The target is a putative anti-sigma-B factor antagonist (anti-anti-sigma-B factor) from Legionella, or possibly one domain of that protein. The site comprises a strand near its N terminus, a neighboring helix and the adjoining loops. The binder is a 118-residue nanobody (VHH). Every structure and binding outcome discussed here is computed rather than measured.

Target sequence: MTDFVFEPAERMTFATVDADRKRLSSFYRSAAQQGSITINLEKVQHCDSAGLALLIEAKRLARQFNRTCKITGMSRQLAALAEFCRVSNLLAND

Starting nanobody: EVQLVESGGGLVQAGGSLRLSCAASGSTFSVLESRWYRQAPGKQRELVASIASFGSTAYVDSVKGRFTISRDNAENTLYLQMNSLKPEDTAVYYCWDLRKGRPPKSYWGQGTQVTVSS

Computed backbone of the complex, before any changes:
Amino acid sequence: MTDFVFEPAERMTFATVDADRKRLSSFYRSAAQQGSITINLEKVQHCDSAGLALLIEAKRLARQFNRTCKITGMSRQLAALAEFCRVSNLLAND
Amino acid sequence: EVQLVESGGGLVQAGGSLRLSCAASGSTFSVLESRWYRQAPGKQRELVASIASFGSTAYVDSVKGRFTISRDNAENTLYLQMNSLKPEDTAVYYCWDLRKGRPPKSYWGQGTQVTVSS
Repeated sequence: MTDFVFEPAERMTFATVDADRKRLSSFYRSAAQQGSITINLEKVQHCDSAGLALLIEAKRLARQFNRTCKITGMSRQLAALAEFCRVSNLLAND
Repeated sequence: EVQLVESGGGLVQAGGSLRLSCAASGSTFSVLESRWYRQAPGKQRELVASIASFGSTAYVDSVKGRFTISRDNAENTLYLQMNSLKPEDTAVYYCWDLRKGRPPKSYWGQGTQVTVSS
């Protein structure tokens, strides 16, 4: 079992997240890569609702494939956005 | 046709460092994603690190904090900085590119040997 650390770039926005969504989806669907992912947000400076959707999708895919997705390095601003959008429970670590 | 050529491998003592390079030639299409893989004797090739066009990265947990993937788009070159090397990092390292196209195409390098002695 091989685990990975995923680090988004400074912007997690509508313009930037599509490639990362495809990479995360491909990772979880691959039989050859059975590890869990940690998403480290320490470099993220800008996040919009598309960025939150990426994180929610990562959590959903992990549950679908009986794997773990941990989110670390969440800024106060991003946590506040998640609360405003009422999705903090979906992003919580187990 | 895109050709990828790795360099920078070699023999190094545990705790040492190496920088791998992967120079690309023959393509005008932009890179969508680049990766380093490695294959140890008797093992399957495994993903080590990846970098996407907007700069997000992923690393296998065993190398996080020790290895850094980066890309110089102007020089069409992919790098892997490997610090604090351990004997278990011994493998042939391969670069891999996914390039924009219709459809997108992937390319492999020939591999470079990294040997870490104890």

Numbering is sequential along each chain and follows no antibody scheme. In the starting model, binder T57, Y59 and D61 form backbone hydrogen bonds with target E7, V5 and D3, respectively. Binder E33 and A52 lie against R23 of the target helix, and binder F54 rests on target T16. Each candidate carries substitutions in the nanobody and is compared with the parent, the best design up to that point.

## A52W

With A52W, predicted binding improves. The CDR2 alanine touches only target R23, whereas tryptophan also reaches F6, D20 and L24. Its broad ring probably fills space between strand and helix that a methyl group leaves empty. Nearby, binder S56 exchanges a hydrogen bond to target R23 for one to the A9 backbone. This candidate becomes the parent.

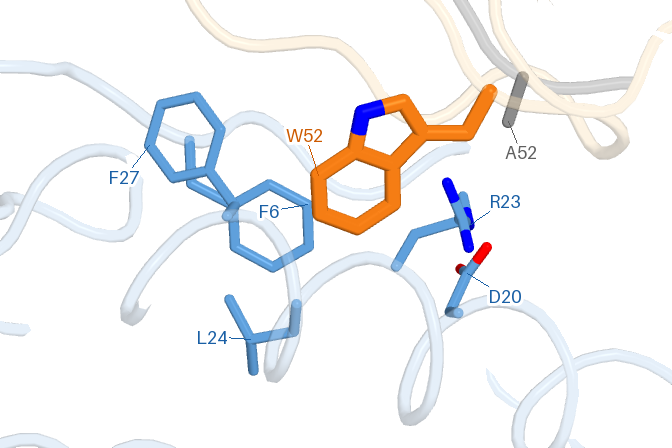
A52W among target F6, D20, R23, L24 and F27, with the old side chain gray, the new one orange and target residues blue. In every panel, a dashed line is a polar contact in that particular model; the text follows the consensus of the predictions, so the two can differ.

## S56D

After S56D, the binder is expected to hold the target far more loosely than the parent does. The CDR2 serine sits against target F6 and P8 and hydrogen-bonds to D20 and the A9 backbone. The candidate has no reliable pose. Aspartate may be too large for this niche, and would bring negative charge close to D20.

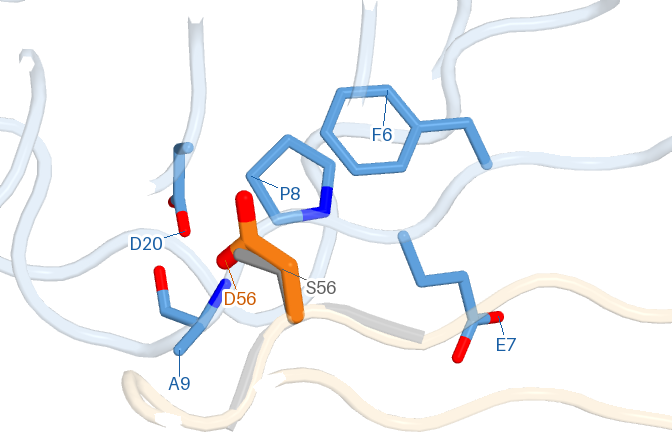
S56D laid onto the parent's pose, with target F6, E7, P8, A9 and D20.

## L32F/G55N

For L32F/G55N, the computed verdict is strongly unfavorable. In the parent, L32 of CDR1 only grazes target R23, and G55 of CDR2 only grazes A9. No dependable pose emerges with the larger side chains. These marginal contacts do not explain the loss, and neither substitution can be singled out.

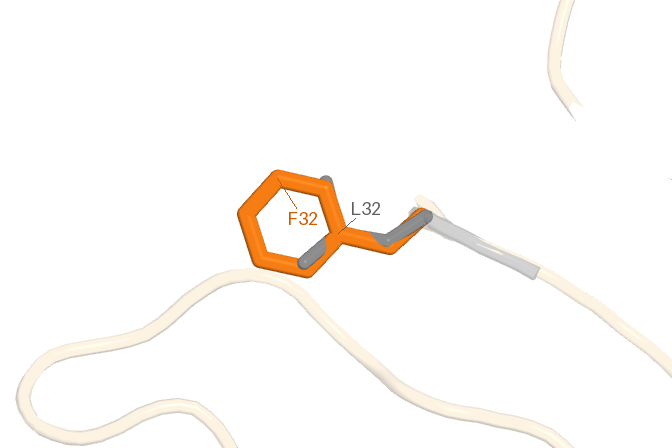
L32F laid onto the parent's pose, with no target residue close enough to draw.

## E33R

The E33R candidate is classed as strongly affinity-reducing in the prediction. In the parent, this CDR1 glutamate lies against target R23 and forms a salt bridge with it. Arginine would replace that attraction with repulsion, which plausibly explains why the complex cannot be modelled with confidence.

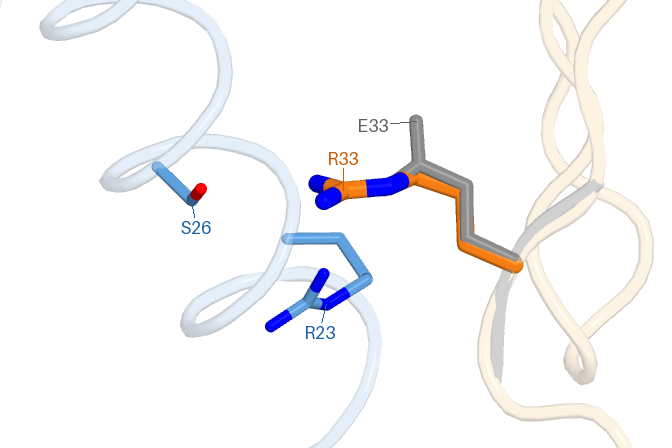
E33R laid onto the parent's pose, with target R23 and S26.

## S50W

With S50W, predicted binding suffers badly. S50 of CDR2 makes no consistent contact with the target, and the tryptophan candidate finds no convincing pose. Since no direct contact is sacrificed, the cause is uncertain, although the large ring may crowd the interface.

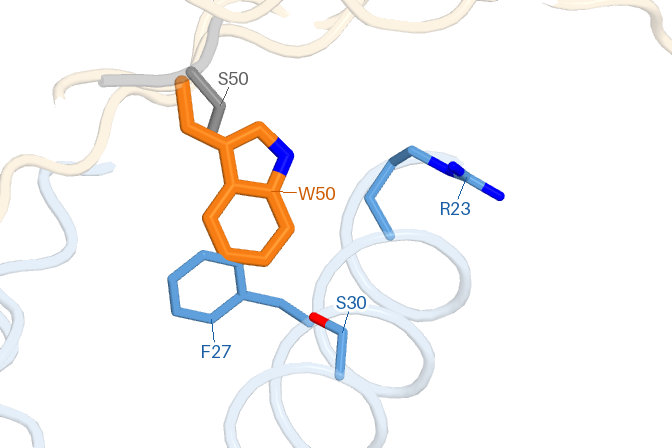
S50W laid onto the parent's pose, with target R23, F27 and S30.

## F54G

After F54G, the modelled grip on the target is far weaker than the parent's. The CDR2 phenylalanine covers target T16 and A19, near the start of the helix. Glycine removes that nonpolar surface and may also loosen the loop, and the candidate's placement is uncertain.

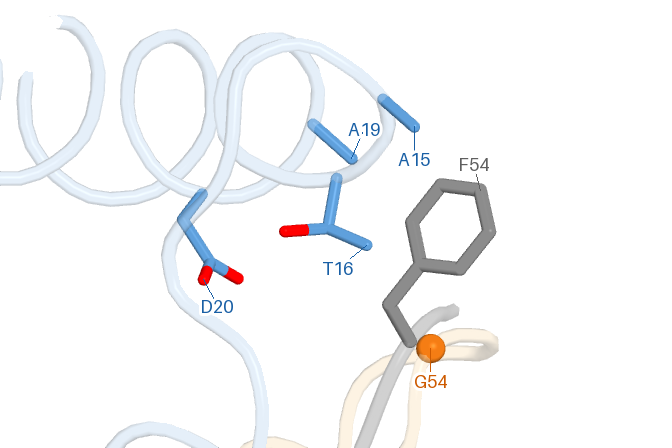
F54G with target A15, T16, A19 and D20.

## F54D

For F54D, the predicted verdict is unfavorable. Aspartate gives up the ring's packing on target T16 and A19 and forms a salt bridge with R23, but it sits near the like charge of D20. Binder E33 loses its own bridge to R23, and W52 loses contact with D20 and L24. The new polar contacts, including hydrogen bonds from binder S56 and T57, apparently compensate only in part.

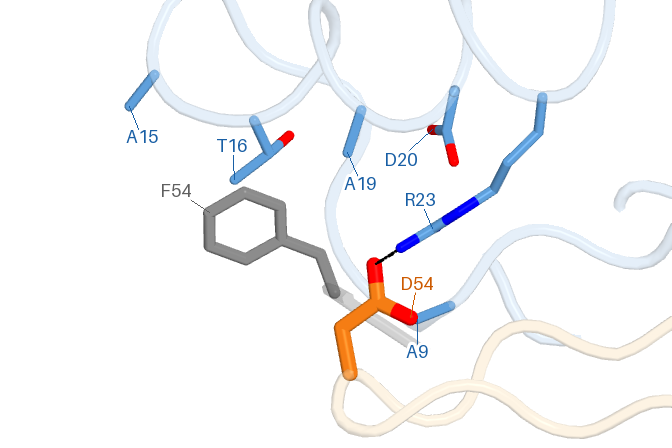
F54D with target A9, A15, T16, A19, D20 and R23.

## L32D/Y59K

The L32D/Y59K candidate is predicted to be affinity-enhancing. In CDR1, aspartate turns a glancing contact with target R23 into a salt bridge. In CDR2, lysine keeps the backbone hydrogen bond to target V5 and adds a salt bridge to E7. Each new charge thus complements its neighbor, although this candidate alone cannot apportion the credit.

Binder W52 trades packing on target D20 and L24 for contact with A19 and a hydrogen bond to D20. Binder F54 leaves A19, and T57 gains a hydrogen bond to E7. Both substitutions join W52 in the new parent.

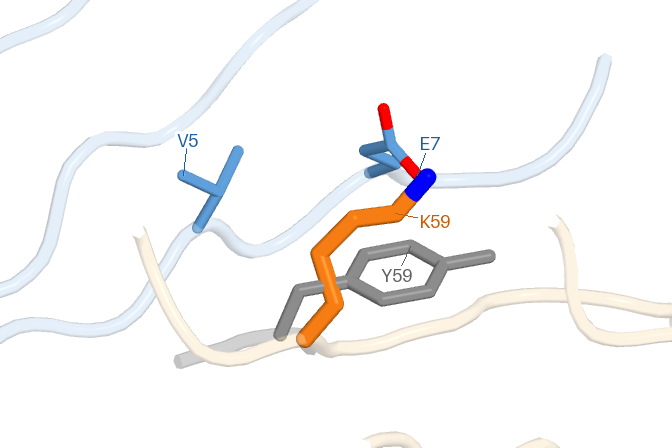
Y59K with target V5 and E7.

## E33A

With E33A, computed binding deteriorates sharply. Alanine can supply neither the glutamate's salt bridge to target R23 nor its full packing, and no reliable pose results. Because alanine introduces no repulsion, the glutamate seems valuable in itself, even with binder D32 alongside.

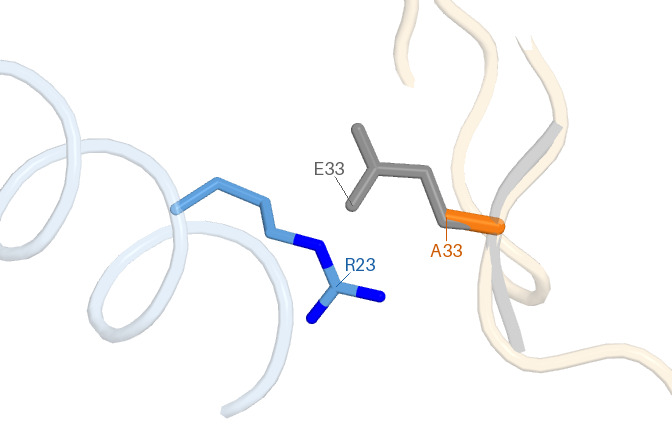
E33A laid onto the parent's pose, with target R23.

## F54M

After F54M, the binder is predicted to hold on far less tightly than the parent. Methionine still touches target T16, as phenylalanine does. However, binder W52 loses its contacts with A19 and D20, and binder S56 its hydrogen bond to the A9 backbone. The rigid phenyl ring may support the surrounding loop in a way that a flexible chain cannot.

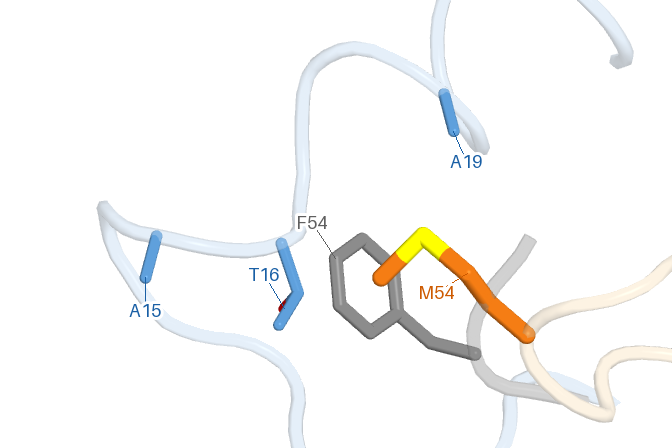
F54M with target A15, T16 and A19.

## D32V

For D32V, the modelled verdict is strongly unfavorable. The CDR1 aspartate forms a salt bridge with target R23, whereas valine makes no lasting target contact. Little else changes, which suggests that the negative charge acquired in L32D/Y59K contributes in its own right.

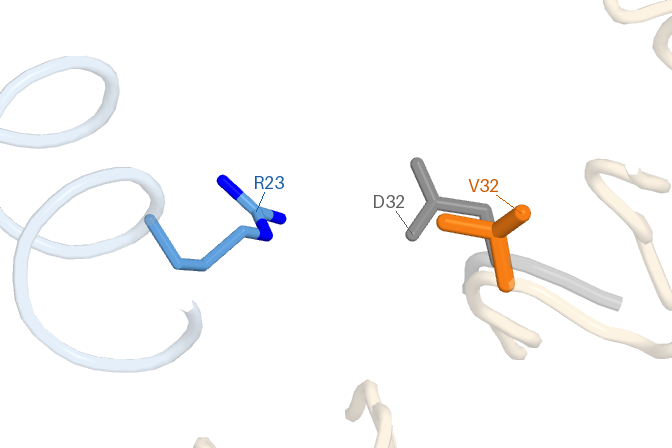
D32V with target R23.

## S53F/T57N

The prediction classes S53F/T57N as strongly affinity-reducing. Within the parent's CDR2, S53 merely brushes target A19, while T57 hydrogen-bonds to E7 both between the backbones and through a side chain. The candidate lacks a trustworthy pose. Added bulk at 53 or disturbed strand pairing at 57 could be responsible, and the effects cannot be separated.

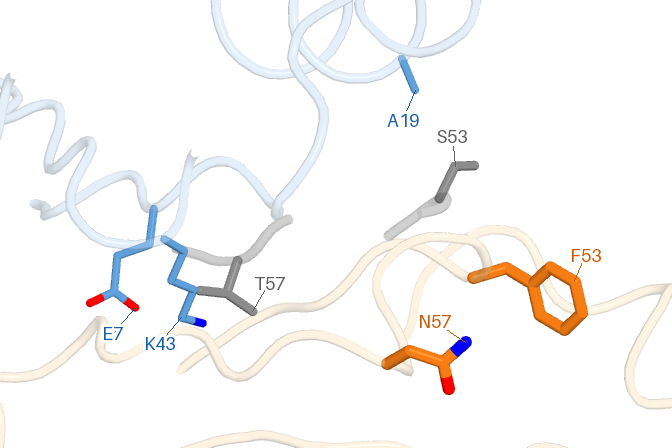
T57N and S53F laid onto the parent's pose, with target E7, A19 and K43.

## F54H

With F54H, predicted binding falls steeply. Histidine leaves target T16, instead touching A19 and hydrogen-bonding to D20, and binder W52 loses those same contacts. The polar ring seems to compete with the tryptophan, so aromatic character alone appears insufficient at this position.

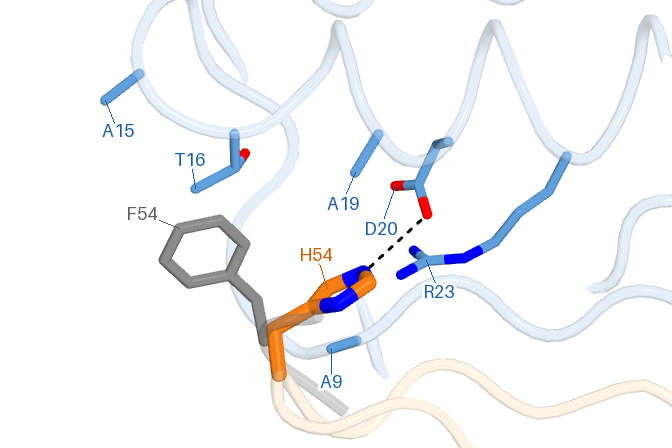
F54H with target A9, A15, T16, A19, D20 and R23.

## A58M

After A58M, the binder is expected to hold the target more tightly than the parent does. The CDR2 alanine scarcely reaches target V5 and F6, whereas methionine packs against F4, F6 and I37. Its long, flexible, nonpolar side chain probably fits this hydrophobic patch without disturbing the flanking backbone hydrogen bonds. The new parent carries M58 together with D32, W52 and K59.

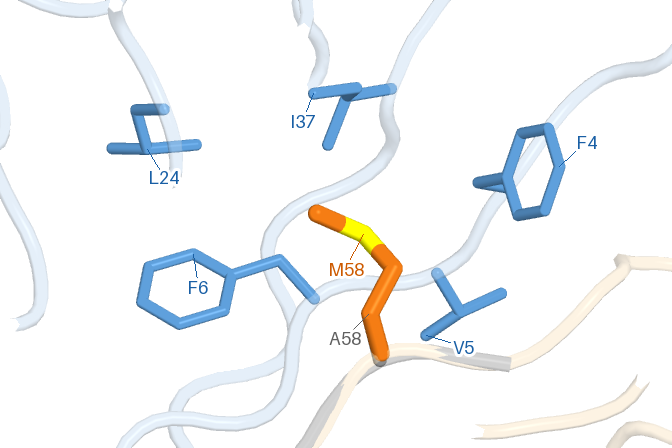
A58M with target F4, V5, F6, L24 and I37.

## K59Y

For K59Y, the computed verdict is strongly unfavorable. Restoring the original tyrosine preserves the backbone hydrogen bond to target V5 but removes the salt bridge to E7, and binder T57 also loses a hydrogen bond to E7. This reversion isolates the lysine and suggests that its positive charge matters beside the acidic strand residue.

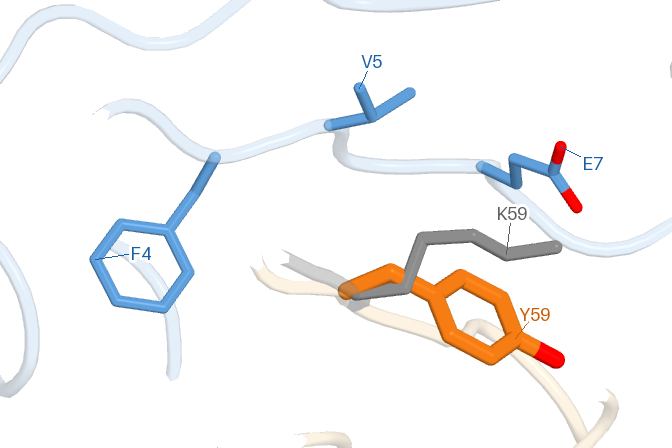
K59Y with target F4, V5 and E7.

## E33Q/K59Y

The E33Q/K59Y candidate is modelled as strongly affinity-reducing. The salt bridges from these positions to target R23 and E7 disappear, and the nanobody adopts a different pose. Q33 hydrogen-bonds to the backbone of target A92, while Y59 has no stable contact. K59Y alone already incurs a large predicted loss, so the cost of E33Q is unclear, although the altered pose is consistent with E33 helping to orient the binder.

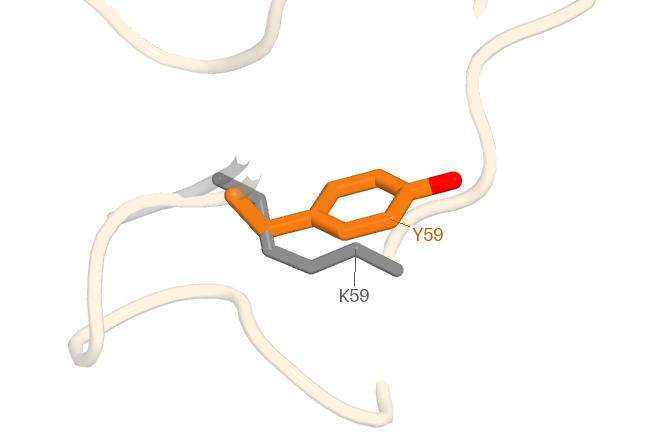
K59Y with the parent laid onto the new pose, and no target residue close enough to draw.

## S56N

With S56N, predicted binding declines severely. The serine rests on target P8 and hydrogen-bonds to D20 and the A9 backbone, but asparagine yields no well-defined pose. Since neutral asparagine fares poorly just as aspartate does, size and hydrogen-bond geometry offer a likelier common explanation than charge.

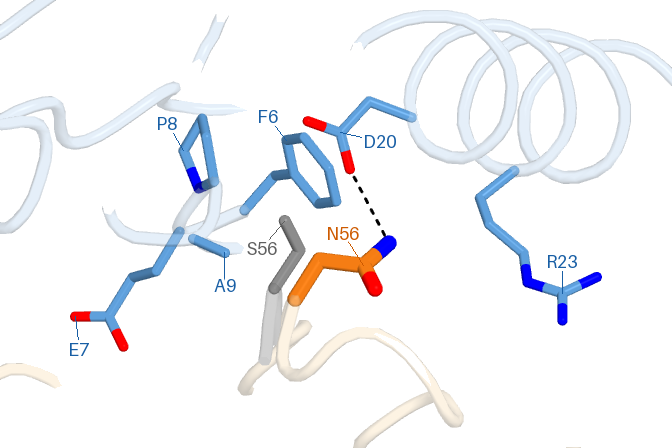
S56N with target F6, E7, P8, A9, D20 and R23.

## T57F

After T57F, the predicted hold on the target is far looser than the parent's, and no credible pose is found. Phenylalanine could in principle keep the backbone pairing with target E7, but it lacks the hydroxyl for threonine's additional hydrogen bond. Its bulk may also disrupt the fit along the strand.

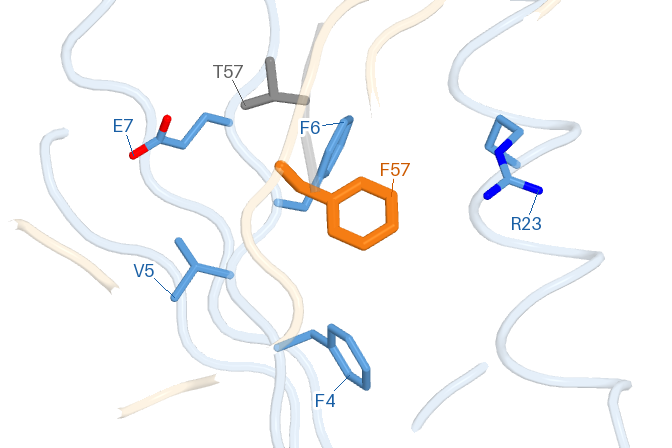
T57F laid onto the parent's pose, with target F4, V5, F6, E7 and R23.

## The resulting design and the target's preferences

The best design overall is L32D/A52W/A58M/Y59K. It has a confidently modelled interface and is predicted to bind far better than the starting nanobody.

Final sequence: EVQLVESGGGLVQAGGSLRLSCAASGSTFSVDESRWYRQAPGKQRELVASIWSFGSTMKVDSVKGRFTISRDNAENTLYLQMNSLKPEDTAVYYCWDLRKGRPPKSYWGQGTQVTVSS

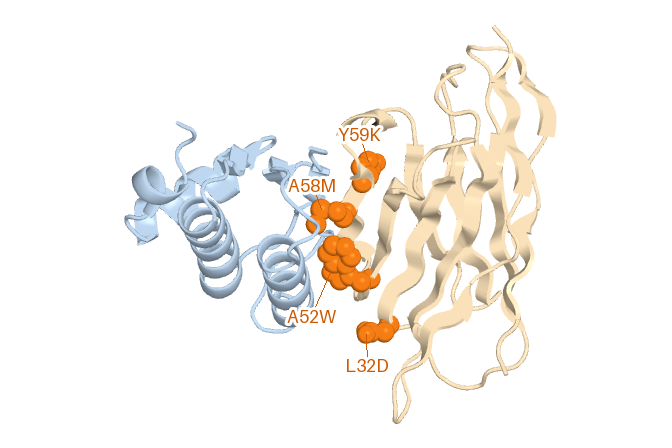
The final complex, with the target pale blue, the binder pale orange and side chains that differ from the start as orange spheres.

The predictions favor a binder that pairs its backbone with target E7, V5 and D3 through positions 57, 59 and 61, with framework L47 and V60 resting on target F4. Large nonpolar side chains are favored where they can reach the hydrophobic surface: tryptophan at 52 between target F6 and the helix, and methionine at 58 against target F4, F6 and I37. Phenylalanine at 54, on target T16, outperforms every replacement tried.

The favored charges complement the target, with lysine at 59 facing E7 and glutamate at 33 facing R23. Aspartate is also preferred at 32, although its salt bridge is not among the final model's principal contacts. Small hydroxyl-bearing residues suit position 56, beside target A9 and D20, and position 57, beside E7. The predictions argue against removing or reversing the complementary charges, placing an acid near target D20, or adding bulk at binder positions 50, 56 and 57.